The target was the JHE-like toxin PirA from Yersinia.

Target sequence: MNKVTITINTESNTVEVENPTEIYKTETAALISAPFRARVAAEVAPNSSTEVFYQSTPIIPESRRNIIITNDGAANLITAEYYWSHSFTSQWFLYTSVEVSVGESKLLQSPSNSLYYSKVVLVNKTSRKAYVTAEEK

Starting minibinder sequence: SPSIITLSFLVDSPEFLQLMINISKMYLLVHNMIKLHQNYIKDSDASEESKKNAAKRIKELRIHKAEVEAELIRKLAENHKRVIKKLNQ

Co-folded model of the target and the binder:
Amino acid sequence: MNKVTITINTESNTVEVENPTEIYKTETAALISAPFRARVAAEVAPNSSTEVFYQSTPIIPESRRNIIITNDGAANLITAEYYWSHSFTSQWFLYTSVEVSVGESKLLQSPSNSLYYSKVVLVNKTSRKAYVTAEEK
Amino acid sequence: SPSIITLSFLVDSPEFLQLMINISKMYLLVHNMIKLHQNYIKDSDASEESKKNAAKRIKELRIHKAEVEAELIRKLAENHKRVIKKLNQ
Repeated sequence: MNKVTITINTESNTVEVENPTEIYKTETAALISAPFRARVAAEVAPNSSTEVFYQSTPIIPESRRNIIITNDGAANLITAEYYWSHSFTSQWFLYTSVEVSVGESKLLQSPSNSLYYSKVVLVNKTSRKAYVTAEEK
Repeated sequence: SPSIITLSFLVDSPEFLQLMINISKMYLLVHNMIKLHQNYIKDSDASEESKKNAAKRIKELRIHKAEVEAELIRKLAENHKRVIKKLNQ
């Protein structure tokens, strides 16, 4: 076991790690892909998309909660898309989507039936970085 | 909330270290969201209604930031219990 120090500096906007032999490089993607809370914050690069709320219940399918999507800016518009699948390796099916203008919060509804796999994709078709908050309802 | 947060702990797994890094980066992300809305209020010629909505959002984001900080503390406590158990084997 090694002693590690993490320093979060909000003035320099850095997270620094001291005394590791290996440095982990999964920054934004790992943050988005880590299913740890009912509420997550995401950053979506210009002309890009990112996944949040990937959920896998492959043995017993489970219901999914609705998601409240908030566009915190600076992109004027974000599209949130809800996808589901019966199989990890098969195609993903779009269930629904919502467009969320800056400063708005909108409900992205989950399907009423139980699912094996689901994810939400945040799409930023604008030239400005987007900050998005997503919260299970 | 301080401008610098320092967390020191014994690492029992690389997965735990990565989790702590991810939560720390979420703390910064929420902090930046707050700054974005603060700058909007200061530097914007938007209506008073728009500024009021941004101020309300800042309050919500401060709660979210506190939740992320609490998650950091909770995960450290869980790790400490695991480390103590391993040392007592």

All structures and binding outcomes described here were predicted by computation, and none was measured in an experiment.

The first round made the change Leu29→Glu in the binder's first helix, where the leucine had rested against the target's Ala41, Ala42, Glu43 and Tyr131. The variant came out ahead in the prediction and became the working design. Glu29 found no stable partner, but the binder shifted, bringing its N-terminus against the target's Val40 and Glu51. The gain may have come from that repositioning.

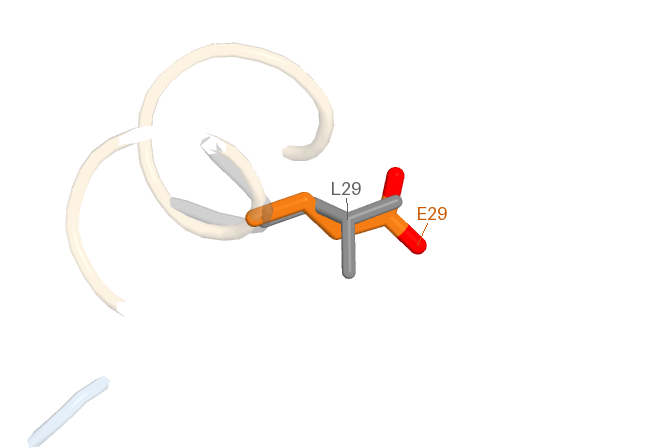
Leu29→Glu, with the old binder overlaid on the new pose, the old side chain gray and the new one orange, and no target residue (otherwise blue) near enough to draw. These views use one predicted model apiece and draw its polar contacts as dashes; the description keeps to bonds found in a majority of the models.

Round 2 tried His64→Glu in the second helix, at a histidine that had no lasting target contact in the working design. The result was inferior by the score and was dropped. Glu64 formed a salt bridge with the target's Arg39, but the binder moved and its strand lost backbone hydrogen bonds to the target's Val52 and Ser56. The charge pair apparently did not make up for them.

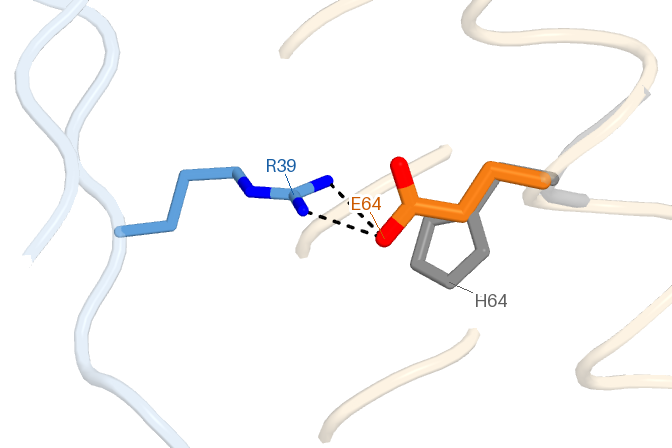
His64→Glu beside the target's Arg39, with the old binder overlaid on the new pose.

In round 3, His80→Leu replaced a second-helix histidine that lay against the target's Ile59. This variant came out behind in the prediction and was set aside. Although leucine is the more hydrophobic residue, it made no persistent target contact. The pose changed and the binder's N-terminus left the target's Val40 and Glu51, losses that may explain the decline.

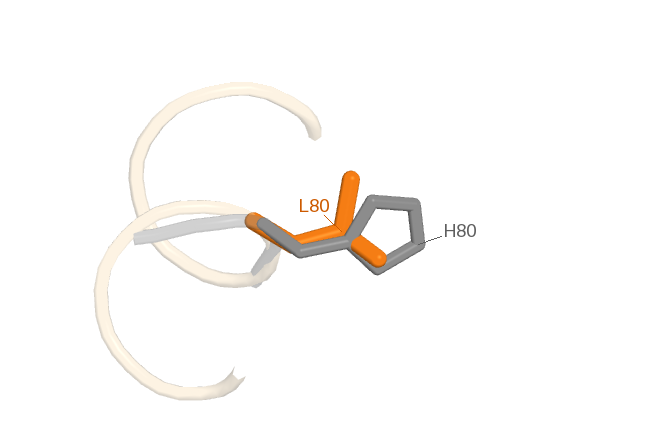
His80→Leu, with the old binder superposed on the new pose and no target residue close enough to show.

Round 4 introduced Tyr40→Ile in the first helix, where the tyrosine had no regular partner on the target. The variant came out far ahead in the prediction and became the working design, with Glu29 retained. Ile40 nestled against the target's Asp72 and Tyr131, and the binder shifted again. Its N-terminus gave up the target's Val40 and Glu51, while binder Asn22 and Lys25 reached target Phe36 and binder Glu29 reached target Ala38. The smaller, nonpolar side chain probably let the helix settle along this surface.

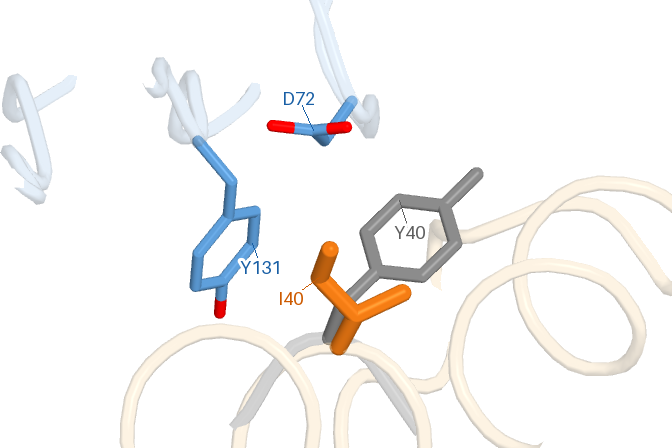
Tyr40→Ile with the target's Asp72 and Tyr131, the old binder overlaid on the new pose.

Round 5 tested Ile5→Leu in the binder's strand, where the isoleucine touched the target's Ile8 and shared a backbone hydrogen bond with it. The score was essentially unchanged, so Ile5 stayed. Leucine preserved both interactions, suggesting that the branching of this side chain mattered little.

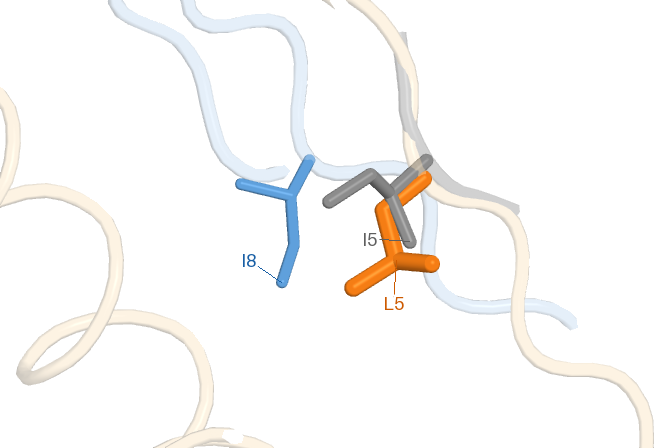
Ile5→Leu next to the target's Ile8.

Met26→Gln, in round 6, altered a first-helix residue that only grazed the target's Arg39. It came out about level in the prediction and was not kept. Glutamine brushed Arg39 just as lightly, so there was probably little interaction to gain or lose.

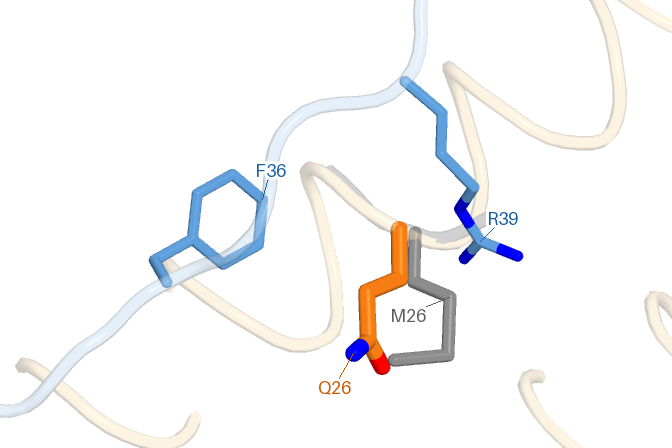
Met26→Gln near the target's Phe36 and Arg39.

Round 7 made Ser3→Ala in the binder's N-terminal loop, where the serine had backbone hydrogen bonding with the target's Thr10 and leaned on its Glu11. The two designs were comparable by the score, and Ser3 remained. Alanine reproduced these contacts, which implied that the serine hydroxyl was dispensable.

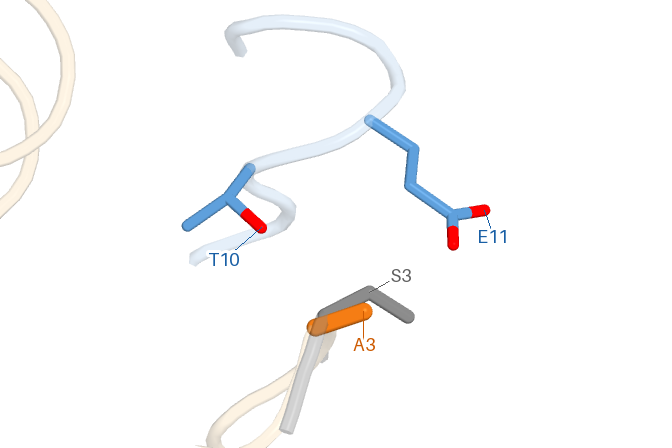
Ser3→Ala with the target's Thr10 and Glu11.

In round 8, Ile4→Tyr changed a strand residue in only glancing contact with the target's Thr7, Ile8 and Asn9. The prediction hardly moved, and the working design stood. The larger ring lay more fully against Thr7 and Asn9, but binder Leu28 and Leu36 lost touch with target Val15 and Asp72, respectively, perhaps offsetting any benefit.

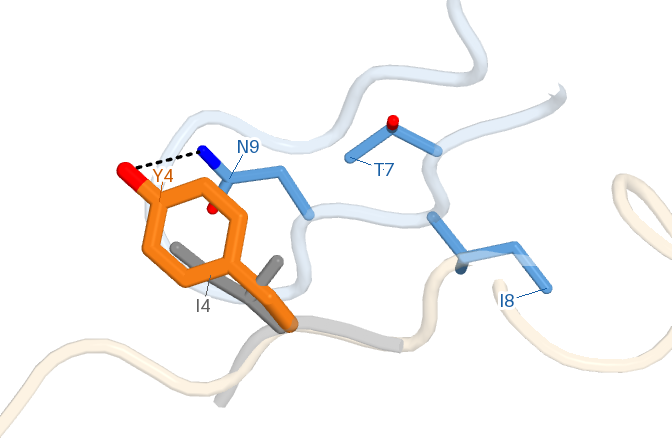
Ile4→Tyr alongside the target's Thr7, Ile8 and Asn9.

Round 9 replaced the same lightly engaged isoleucine through Ile4→Thr. This variant roughly tied with the working design and was not adopted. Threonine skimmed the target's Ile8 and Asn9. With aliphatic, aromatic and small polar residues faring alike, this side chain seemed to contribute little.

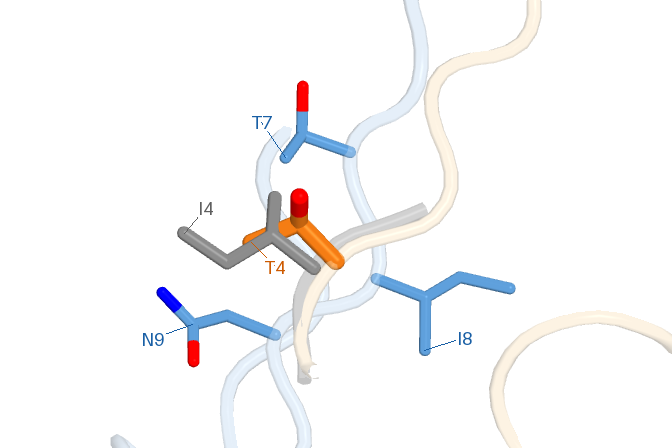
Ile4→Thr alongside the target's Thr7, Ile8 and Asn9.

Round 10 tried Asp43→Phe in the loop after the first helix, where the aspartate sat against the target's Tyr131 and hydrogen-bonded to it. The variant was far inferior by the score and was discarded. Phe43 held no stable contact, and as the pose shifted, binder Asn22, Lys25 and Glu29 lost contacts in the target's Phe36 and Ala38 patch. Either the missing hydrogen bond or the added bulk could have unseated the helix.

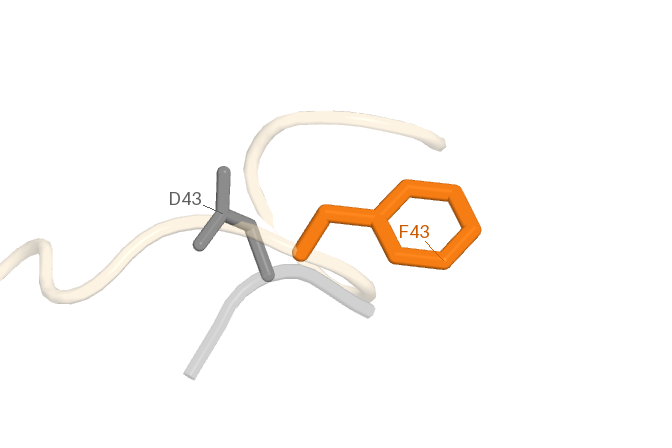
Asp43→Phe, with the old binder overlaid on the new pose and no target residue within drawing range.

Asp12→Ser followed in round 11, at a binder loop residue that rested on the target's Met1. It made no appreciable difference to the prediction, so Asp12 was retained. Serine scarcely reached Met1, which suggested that this contact with the tip of the target chain carried little weight.

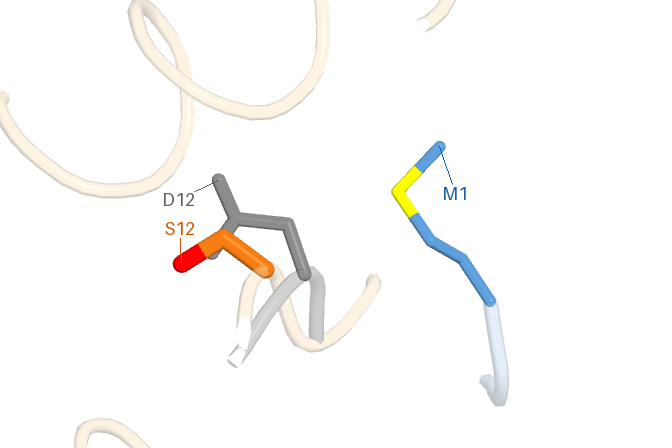
Asp12→Ser beside the target's Met1.

Round 12 made Glu29→Gln in the first helix. In the working design, the glutamate lay against the target's Phe36, Ala38 and Arg39, forming a salt bridge with Arg39 and a hydrogen bond to its backbone. The variant was on a par by the score, and Glu29 stayed. Glutamine lost the salt bridge and the Phe36 contact but kept the rest, so the negative charge appeared unnecessary.

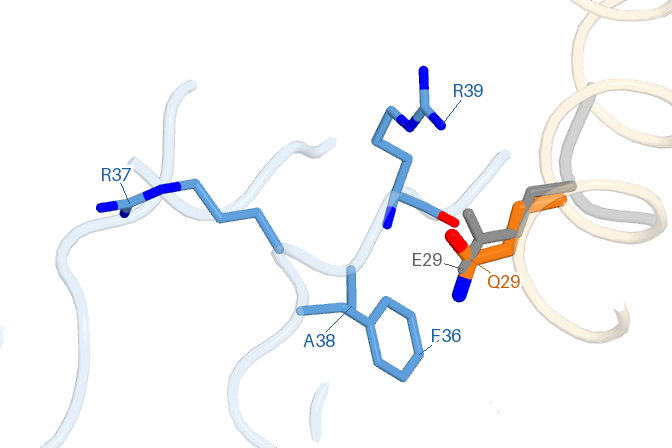
Glu29→Gln with the target's Phe36, Arg37, Ala38 and Arg39.

In round 13, Leu28→Val shortened a first-helix side chain that touched the target's Thr10, Asn13, Thr14 and Val15. It came out about even in the prediction and was not carried forward. Valine reached only Asn13, but binder Tyr27 picked up target Thr10 and binder Met33 met target Thr133, which may have compensated.

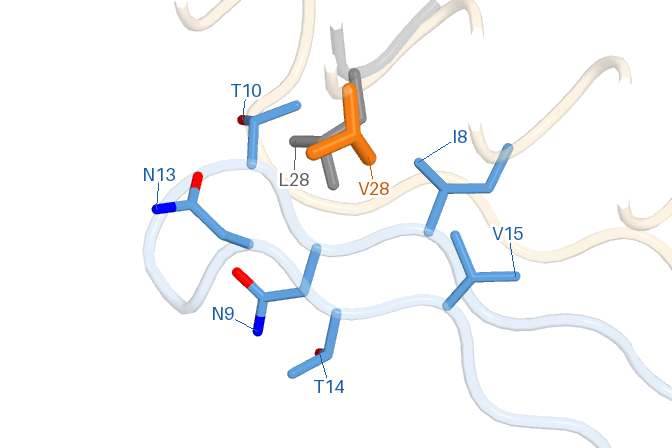
Leu28→Val among target residues including Thr10, Asn13, Thr14 and Val15.

Round 14 tested Pro14→Tyr near the start of the first helix, where the proline contacted the target's Ile23. Neither design was clearly superior by the score, so Pro14 remained. Tyrosine kept that contact and added the target's Tyr24. The contacts did not explain why the extra packing brought no gain.

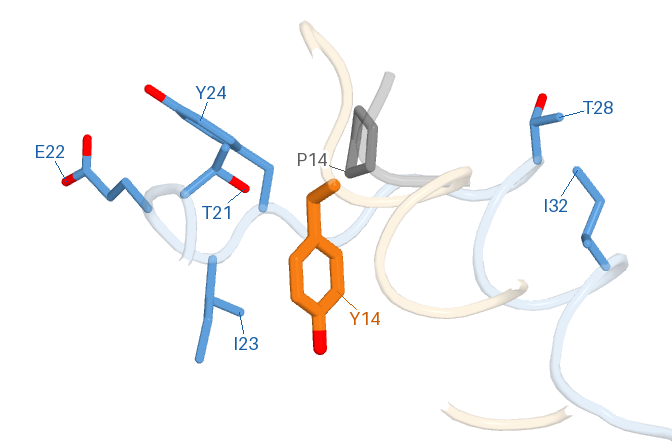
Pro14→Tyr with the target's Ile23, Tyr24 and nearby residues.

Round 15 returned to the strand with Ile5→Met, replacing the isoleucine that had both packing and backbone pairing with the target's Ile8. The prediction was much the same, and the change was left out. Methionine maintained both interactions, as leucine had, so the site seemed to accept hydrophobic side chains of several shapes.

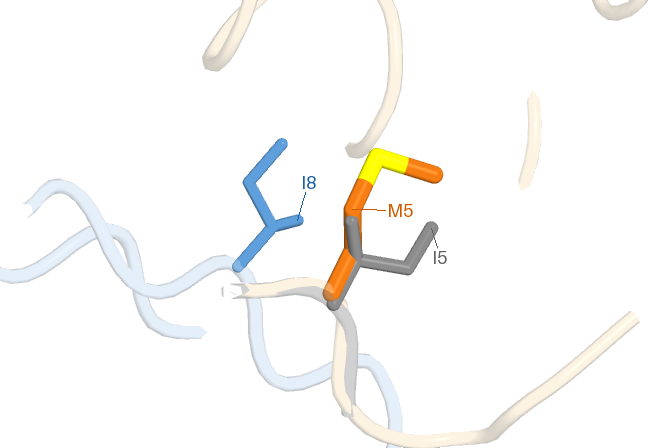
Ile5→Met next to the target's Ile8.

Ser8→Glu, in round 16, replaced a strand serine that hydrogen-bonded to the target's Thr5. By the score it was a near tie, leaving the working design as it was. Glutamate lay against the target's Lys3 and Thr5, with neither the hydrogen bond nor a salt bridge to the lysine. One modest interaction had probably been traded for another.

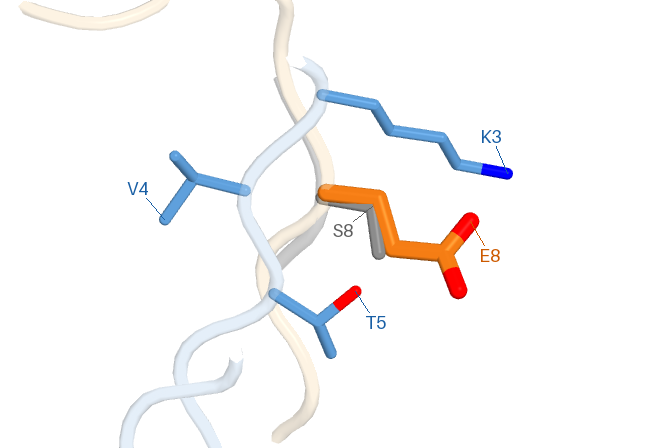
Ser8→Glu opposite the target's Lys3, Val4 and Thr5.

Round 17 made Asp43→Thr, at the loop aspartate that touched and hydrogen-bonded to the target's Tyr131. This variant came out far behind in the prediction, and Asp43 was kept. Threonine found no lasting partner, the binder moved, and its first helix lost contacts with the target's Phe36 and Ala38. Since a small polar residue suffered as phenylalanine had, loss of the aspartate's interaction with Tyr131 was a likelier cause than bulk.

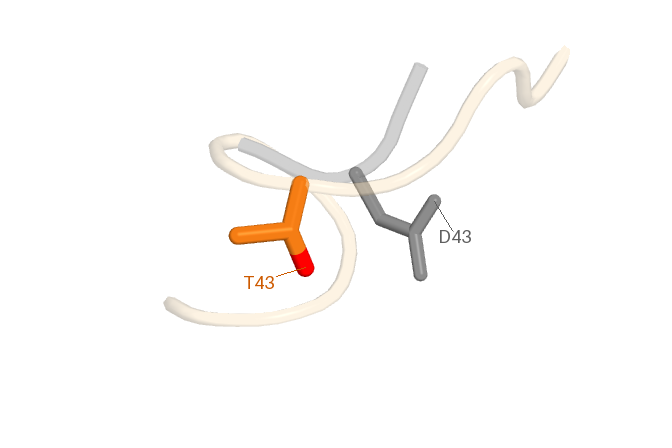
Asp43→Thr, with the old binder superposed on the new pose and no target residue near enough to appear.

In round 18, Val11→Thr changed the end of the binder's strand, where the valine touched the target's Val4 and shared a backbone hydrogen bond with its Asn2. The variant was superior by the score and became the working design. Threonine kept the backbone bond but not the Val4 contact, which binder Phe9 took up, while binder Leu28 lost target Val15. A small adjustment of the strand may have helped, though the contacts did not clearly explain the gain.

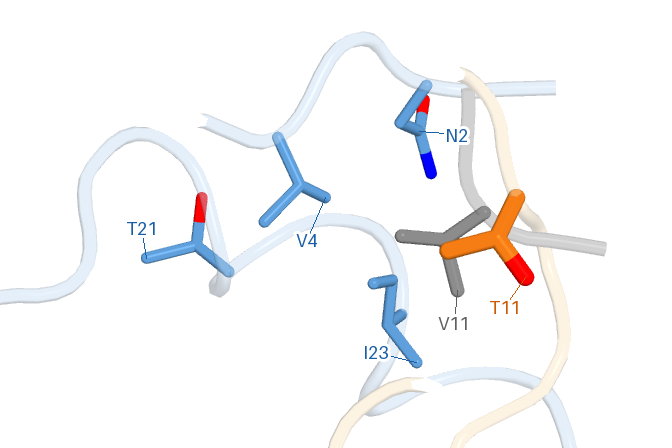
Val11→Thr with the target's Asn2, Val4, Thr21 and Ile23.

The best design overall carried Val11→Thr + Leu29→Glu + Tyr40→Ile. It came out far ahead of the starting design in the prediction, and its interface was modelled with confidence.

Final sequence: SPSIITLSFLTDSPEFLQLMINISKMYLEVHNMIKLHQNIIKDSDASEESKKNAAKRIKELRIHKAEVEAELIRKLAENHKRVIKKLNQ

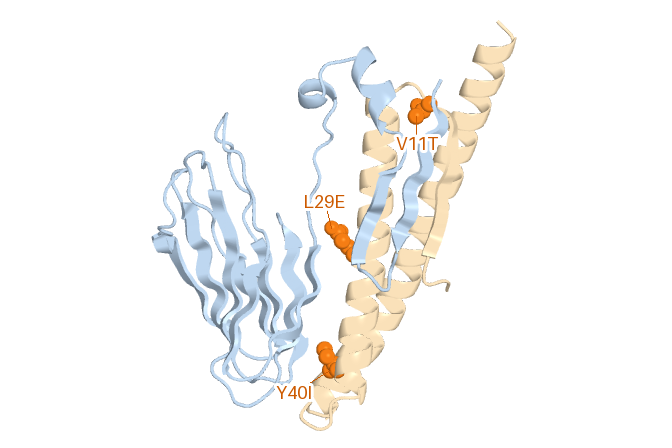
The whole final complex, with the target pale blue, the binder pale orange and the side chains that differ from the start shown as orange spheres.

Against this target, the predictions favored a binder that paired its backbone with the target's N-terminal strand and laid a helix alongside. Binder positions 3, 5, 7, 9 and 11 supplied the pairing, from target Thr10 back to Asn2. The side chains tested there were mostly flexible in identity: position 4 accepted varied chemistry, and position 5 took isoleucine, leucine or methionine. At position 11, threonine was preferred to valine, with binder Phe9 covering the target's Val4 and Ile6.

The strongest predicted preferences lay around the target's Tyr131. Binder position 40 favored a compact hydrophobic isoleucine over tyrosine, and position 43 favored a hydrogen-bonding aspartate. Position 29 suited a polar residue, glutamate or glutamine, able to bond to the backbone of the target's Arg39. The predictions argued most strongly against replacing binder Asp43, and also against His64→Glu and His80→Leu, although those two were tried only in an earlier pose. Extra aromatic bulk at positions 4 and 14 offered no predicted advantage.